Side-chain changes in a minibinder for a TipAS domain protein

The target was the TipAS antibiotic-recognition domain-containing protein from Leuconostoc gelidum.

Target sequence: MKYSKKQRTKNKTELIEKYDKDTVIQSFLNLEKLSNSEVNAMKKIEDEIFKSLYKLITEEIEINSSLGKKIYHYHKKWLSFSIENISSSMHKEIVRLYVYDHRFSKYYVYRNINMSQSLLDIVHFFQNNNFKFSKF

Starting design, a minibinder of 90 residues: MSFDLNDEEKELLEEVTDEQLDRFEEIVDEYLDARDEIHEEADDMSDEEARERLRELNDETDEKFAEALPIPPYMRHPAVEERARRRAEQ

Here is the predicted structure of the unmutated complex.
Amino acid sequence: MKYSKKQRTKNKTELIEKYDKDTVIQSFLNLEKLSNSEVNAMKKIEDEIFKSLYKLITEEIEINSSLGKKIYHYHKKWLSFSIENISSSMHKEIVRLYVYDHRFSKYYVYRNINMSQSLLDIVHFFQNNNFKFSKF
Amino acid sequence: MSFDLNDEEKELLEEVTDEQLDRFEEIVDEYLDARDEIHEEADDMSDEEARERLRELNDETDEKFAEALPIPPYMRHPAVEERARRRAEQ
């Protein structure tokens, strides 16, 4: 019983990650199907992510900070417009595309800084850590 | 995606006020809060019900946008960006 439940959960997660990754790639390539409300909200969130990342990098602010936490949650919210019920694994895999896939490598270049690695480091940090410090 | 604005479109952007842009951004924030609330309630509703509520929120928000910032929808975000650019240059 216990083994069988763990195996089914693992298999389901792997299947969801595969299909969701392909869906996410298509969503990034075709944002024109969103409503005007969604597009405007996404652009505002995106602007906040870019400005916050730029500030975090240029002012050498720690990832373990309120700014780092804002960036993490805002990027997850940004993705929620394209992906219903986004998982932590899918969030990380999408950000890995910004870093490692040449088709997406310029999407987080801002004011001549490629911010994609910093976004990935932030996502790794908040997904791997207990949120006890986040009470600040 | 750069798109050349004609003279009429450029004239519309020149007449947009700070008050109109402030209200537009406020509506975006209100939309995001309402959307978060629907997502928090989603476990208590069917997927079809949640989608219907999001659609209604989108429609209501689009009406508020048109009232607050009566320029073509594709020009609204560029107007916000232009104000931000001008303020950064000051």

All structures and binding outcomes described here were predicted by computation, and none was measured.

The first variant introduced R51H into the starting design, which served as the initial template. Predicted affinity for the target worsened greatly. Arg51, in the binder's third helix, had formed a salt bridge with target Glu84. Histidine is shorter and mostly uncharged, so it probably could not sustain that pairing, although the variant could not be placed reliably on the target. Arginine was retained.

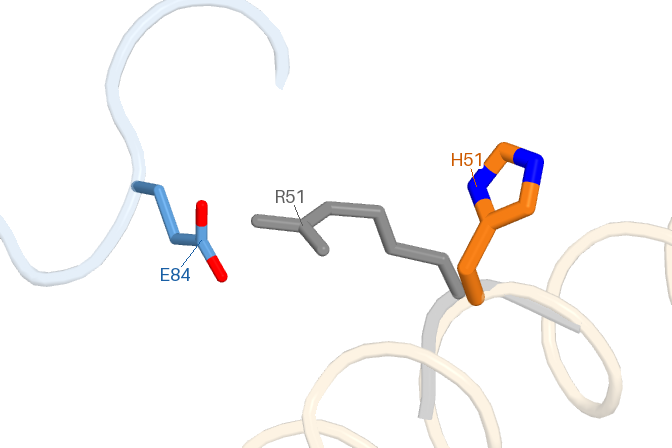
R51H near target Glu84, overlaid on the template's pose, with the old side chain gray, the new one orange and target residues blue. The close-ups each come from a single predicted structure, whose polar contacts are dashed; a bond that most other predictions lack is treated as absent in the text.

Under R35L, predicted affinity went down sharply, and the change was discarded. Arg35, in the binder's second helix, had hydrogen-bonded to the side chain and backbone of target Ser80 while lying against target Phe81. Leucine offers a nonpolar surface but no side-chain donor, which may explain why no dependable binding arrangement emerged.

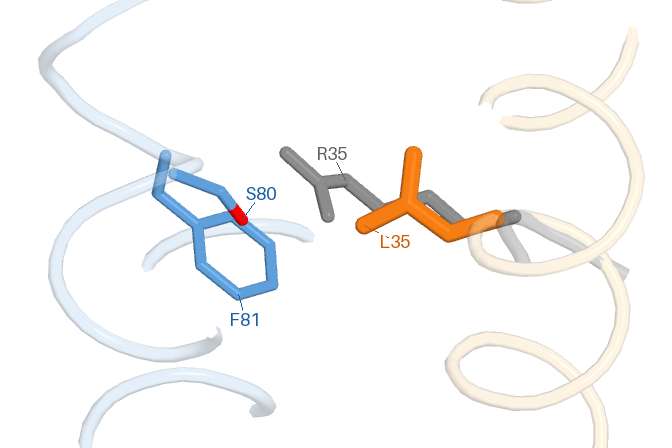
R35L overlaid on the template's pose, with target Ser80 and Phe81.

Next, Y31N/R51E/E81D greatly lowered predicted binding and was rejected. In the template, Tyr31 of the second helix rested on target Ser37, Ala41 and Phe81, while Glu81 of the fourth lay near the like-charged target Asp47. The variant removed the aromatic ring, reversed the charge facing target Glu84 and shortened the acid at 81. With its placement uncertain, the loss could not be assigned to any one change.

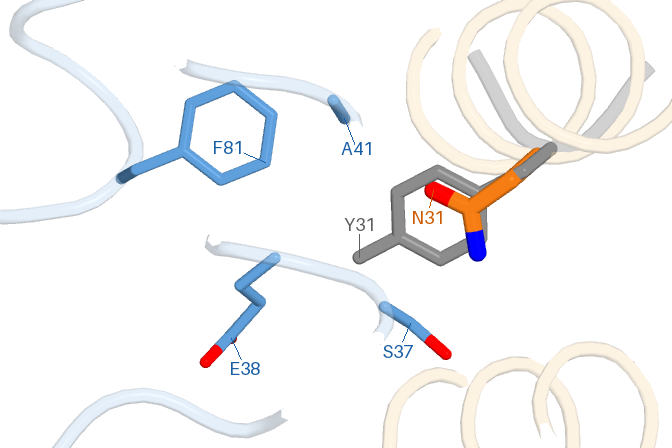
Y31N overlaid on the template's pose, with target Ser37, Glu38, Ala41 and Phe81.

Another variant carried R35Y/R51Q/R76K. Predicted affinity worsened markedly, and the template stood. Neutral residues replaced the arginines that had engaged target Ser80 and Glu84, while Arg76 in the binder's fourth helix had only grazed target Asn40. The complex was too uncertain to interpret, but the earlier single changes made positions 35 and 51 the likelier causes.

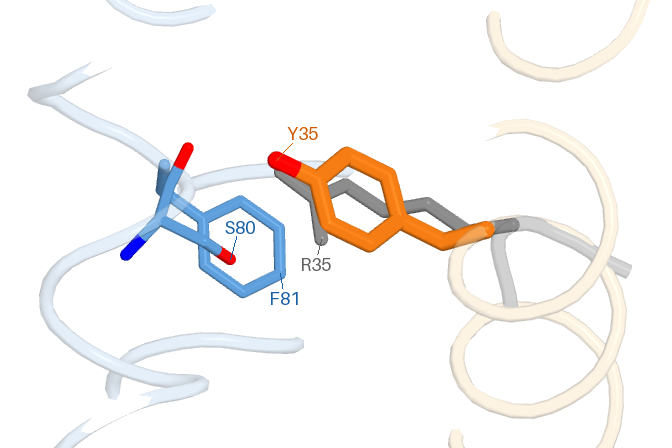
R35Y overlaid on the template's pose, with target Ser80 and Phe81.

Under Y31W, predicted affinity fell steeply, so tyrosine stayed. Tryptophan preserved aromatic character, yet the variant found no well-defined position on the target. Its larger ring system may have fitted poorly against target Ser37, Ala41 and Phe81, suggesting that this site was sensitive to shape.

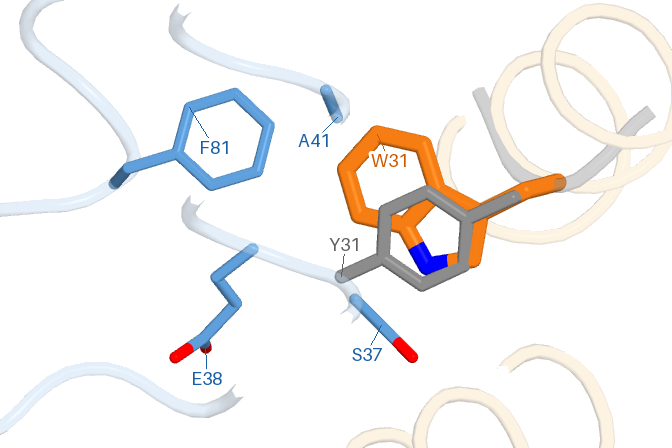
Y31W overlaid on the template's pose, with target Ser37, Glu38, Ala41 and Phe81.

Here F65L raised predicted binding, and the variant became the template. Phe65, in the binder's third helix, had lain against target Ser37 and Asn40, whereas leucine touched only Ser37. Binder His77 gained contact with target Asp47, but Tyr31 lost target Phe81 and Asn58 lost its backbone hydrogen bond to target Ser37. These contacts did not readily explain the gain. A nonaromatic side chain may simply have settled more easily on this polar surface.

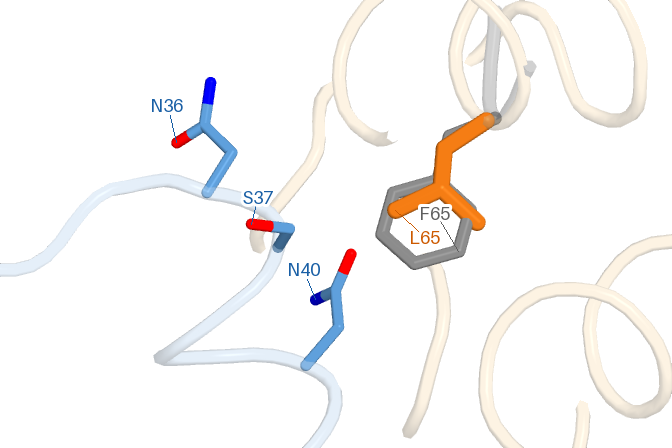
F65L with target Asn36, Ser37 and Asn40.

The next change was E25K. Predicted affinity worsened greatly, and glutamate was kept. Glu25, in the binder's second helix, made only marginal contact with target Lys44, too little to account for the result. Setting one positive charge near another may have caused repulsion, but the modelled complex was too uncertain to confirm it.

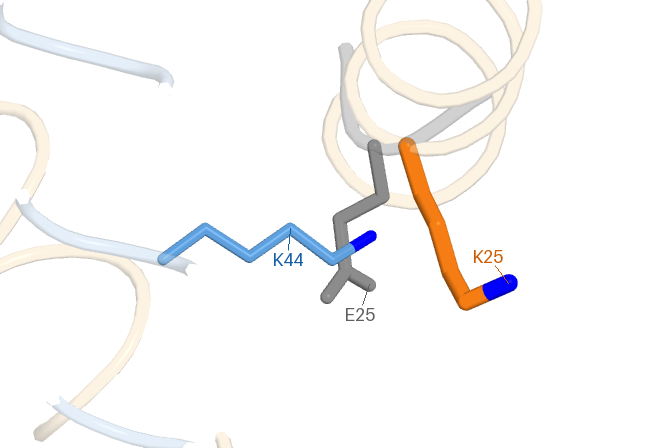
E25K overlaid on the template's pose, with target Lys44.

Under N58R/P73N/R76H, predicted affinity went up, and all three changes entered the template. In the binder's third helix, Arg58 kept the packing of Asn58 against target Ser35 and Glu38, though not its hydrogen bond to Glu38. In the fourth helix, Asn73 still touched target Asn36 but lacked the backbone hydrogen bond that Pro73 had made with target Asn40. His76 hydrogen-bonded to Asn36, where Arg76 had by then been bonding to Asn40.

Elsewhere, binder Val28 reached target Asn40, Tyr31 regained target Phe81, and His77 lost target Asp47. A positive charge near Glu38 and a polar partner for Asn36 were both plausible benefits, but no change was tested alone.

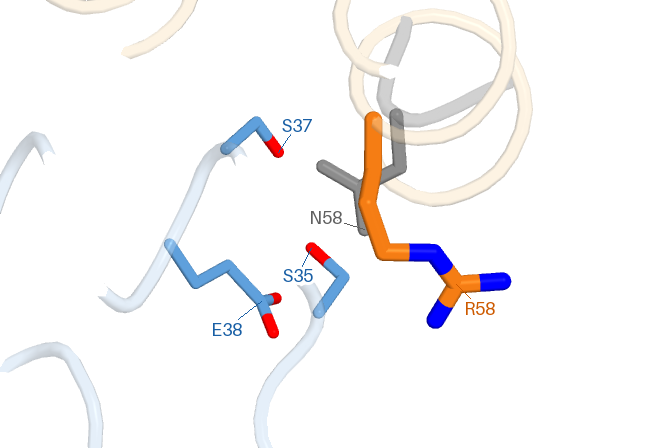
N58R with target Ser35, Ser37 and Glu38, the earlier binder overlaid on the new pose.

Here Y31S greatly lowered predicted binding and was dropped. Serine retained a hydroxyl but lacked the ring that had covered target Ser37, Ala41 and Phe81, and the variant had no reliable bound position. Since a larger residue had also fared badly, the site appeared to prefer the particular size and shape of tyrosine.

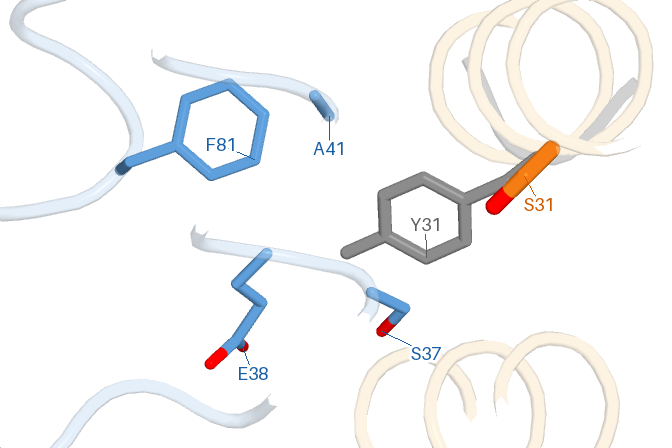
Y31S overlaid on the template's pose, with target Ser37, Glu38, Ala41 and Phe81.

A further variant carried F24L. Predicted affinity worsened markedly, leaving the template unchanged. Phe24, in the binder's second helix, had packed against target Asn40, which leucine scarcely reached. Binder Leu65 picked up contact with target Asn36, evidently without compensating. The broad face of the phenyl ring probably covered Asn40 better than a small branched chain could.

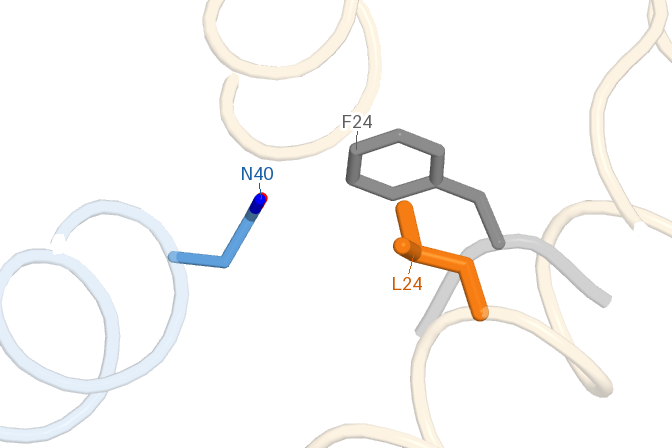
F24L with target Asn40.

Under D36T, predicted affinity held about steady, and the change was not adopted. Asp36, in the binder's second helix, had formed a salt bridge with target Lys77, and threonine replaced it with a hydrogen bond. A neutral polar partner therefore seemed sufficient for this lysine.

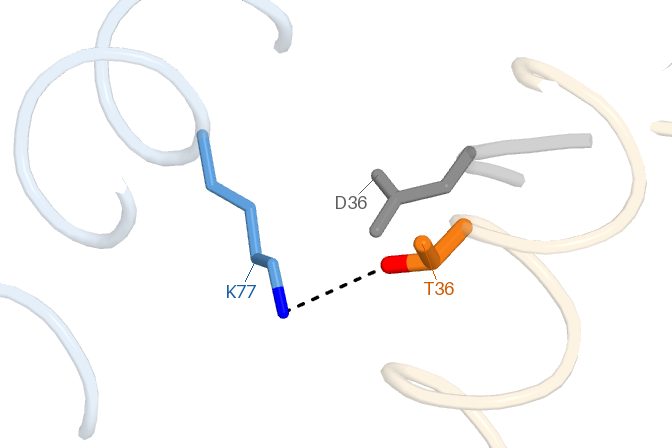
D36T with target Lys77.

Here D43Y raised predicted binding and was carried into the template. Asp43, at the end of the binder's second helix, had made no lasting contact with the target. Tyrosine hydrogen-bonded to the backbone of target Phe133 and lay against Ser134, both in the target's C-terminal loop, and the binder shifted its position. The longer side chain apparently extended the interface, supplying both a ring for packing and a hydroxyl for hydrogen bonding.

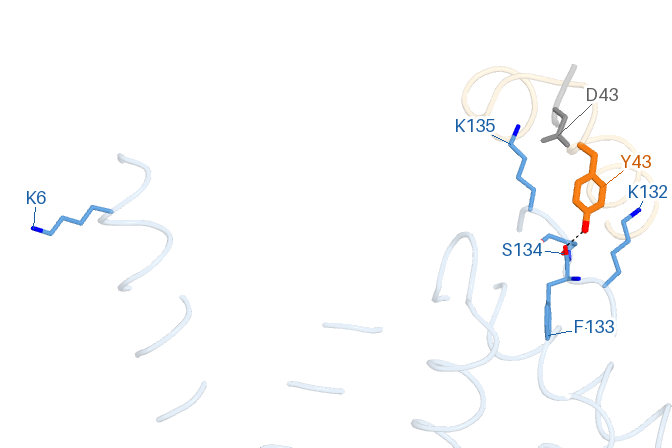
D43Y with target Lys6, Lys132, Phe133, Ser134 and Lys135.

The next variant combined R35M/R51Y/R58L. Predicted affinity worsened greatly, and the arginines were retained. They had engaged target Ser80, Phe81, Glu84, Ser35 and Glu38, but the variant docked differently. Met35 had no stable partner, Tyr51 hydrogen-bonded to target Asp22 and touched Ile25 and Leu29, and Leu58 lay on target Lys21 and Ile25. Removing these charged donors together probably cost the binder its match to the original site.

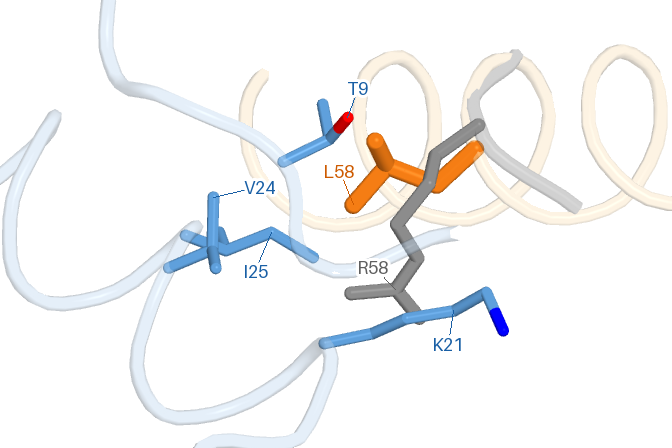
R58L with target Thr9, Lys21, Val24 and Ile25, the earlier binder overlaid on the new pose.

Under F24Y/Y43F/S46D, predicted affinity dropped sharply, and none of the changes was kept. Tyr24 still packed on target Asn40 and added hydrogen bonds to it and to target Asn36, while binder Asn73 lost contact with Asn36. Phe43 stayed against target Ser134 but, lacking a hydroxyl, no longer bonded to the Phe133 backbone. Asp46, in a binder loop, only brushed target Lys135, as serine had. Either the hydroxyl lost at 43 or the one added at 24 could have been costly, but their effects were not separated.

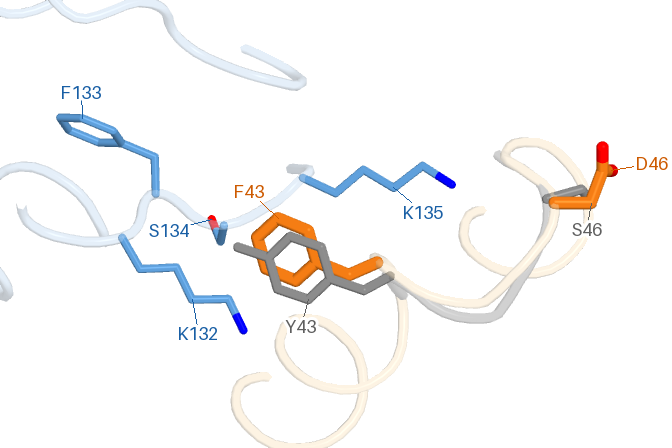
Y43F and S46D with target Lys132, Phe133, Ser134 and Lys135.

Here D47Q kept predicted binding roughly steady, so the template stood. The binder's Asp47, at the start of its third helix, had formed a salt bridge with target Lys135. Glutamine instead hydrogen-bonded to target Glu84 and packed against it. Its amide can donate to a carboxylate, and the new interaction may have offset the lost one.

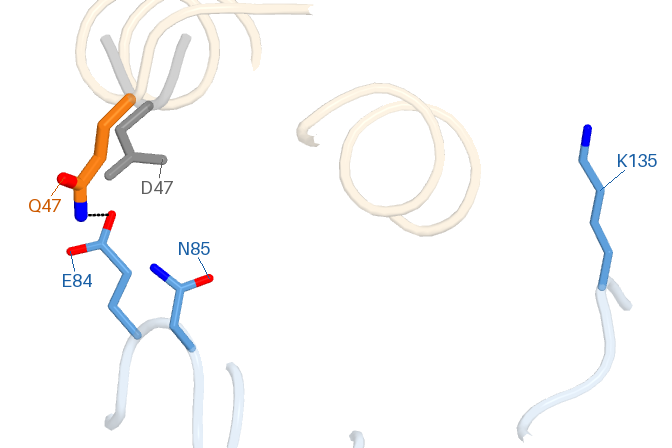
D47Q with target Glu84, Asn85 and Lys135.

Another variant carried F24Y/E25L/L32M. Predicted affinity worsened greatly, and it was set aside. All three positions lay in the binder's second helix, where Phe24 had covered target Asn40, Glu25 had sat near target Lys44, and Leu32 had packed against target Ala41 and Ile45. No trustworthy complex was obtained. This was a second loss involving Tyr24, but the removed charge or the more flexible methionine could also have contributed.

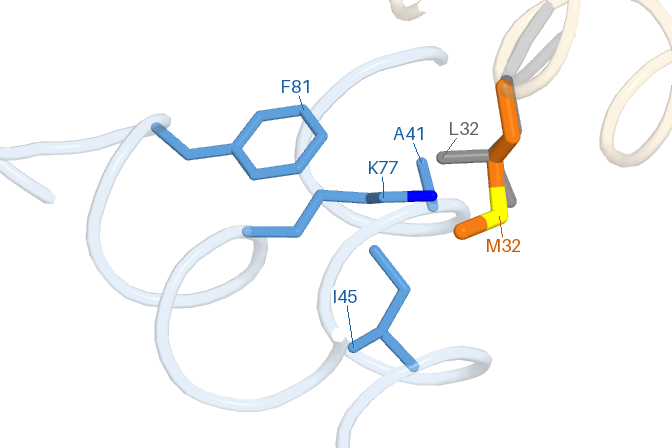
L32M overlaid on the template's pose, with target Ala41, Ile45, Lys77 and Phe81.

Under L65M, predicted affinity held about steady, and leucine remained. Methionine kept the contact with target Ser37 and also reached target Asn36, with no evident benefit. Position 65 thus appeared to accept either nonaromatic hydrophobic side chain.

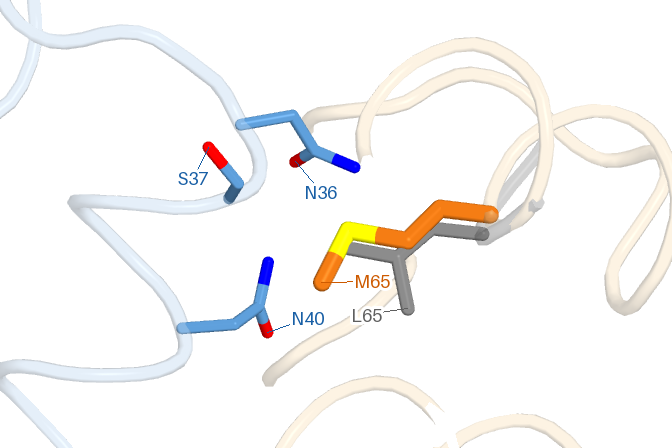
L65M with target Asn36, Ser37 and Asn40.

The best design overall carried D43Y/N58R/F65L/P73N/R76H. It was predicted to bind far better than the starting design, and its interface was modelled with confidence.

Final sequence: MSFDLNDEEKELLEEVTDEQLDRFEEIVDEYLDARDEIHEEAYDMSDEEARERLRELRDETDEKLAEALPIPNYMHHPAVEERARRRAEQ

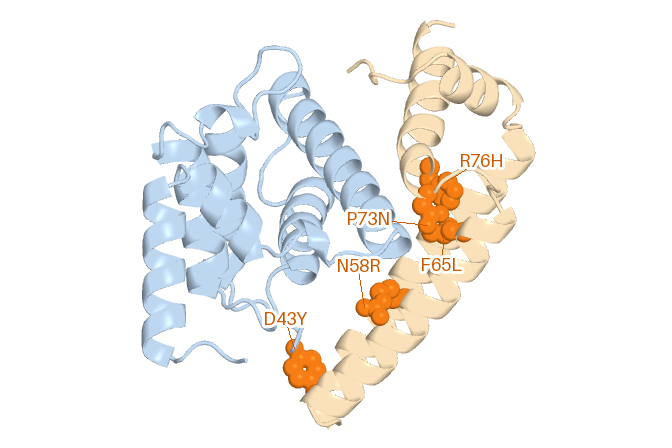
The final complex, with the target pale blue, the binder pale orange and side chains that differ from the start shown as orange spheres.

The predictions favored a binder whose second helix laid Phe24, Val28, Tyr31 and Leu32 across the target surface formed by Asn40, Ala41, Ile45 and Phe81. They also favored long, positively charged donors, with binder Arg35 at target Ser80 and Arg51 at target Glu84. Every variant that altered position 24, 31, 35 or 51 was predicted to bind far worse. The target's lysines were met by acids, with binder Asp29 paired to Lys44, Asp36 to Lys77 and Asp47 to Lys135, although a neutral polar residue served about as well at either 36 or 47.

Around target residues 35 to 38, the predictions favored leucine or methionine at binder position 65 and, as a group, Arg58, Asn73 and His76, alongside the hydrogen bonds of the unchanged Asp62. Tyrosine at 43 was favored for reaching the target's C-terminal loop, where binder His39, Ala42, Met45 and Ala50 also made contact. The changes to avoid, by these predictions, were shrinking the ring at 24, making the side chain at 31 larger or smaller, removing the arginine at 35 or 51, and placing a positive charge at 25 near target Lys44.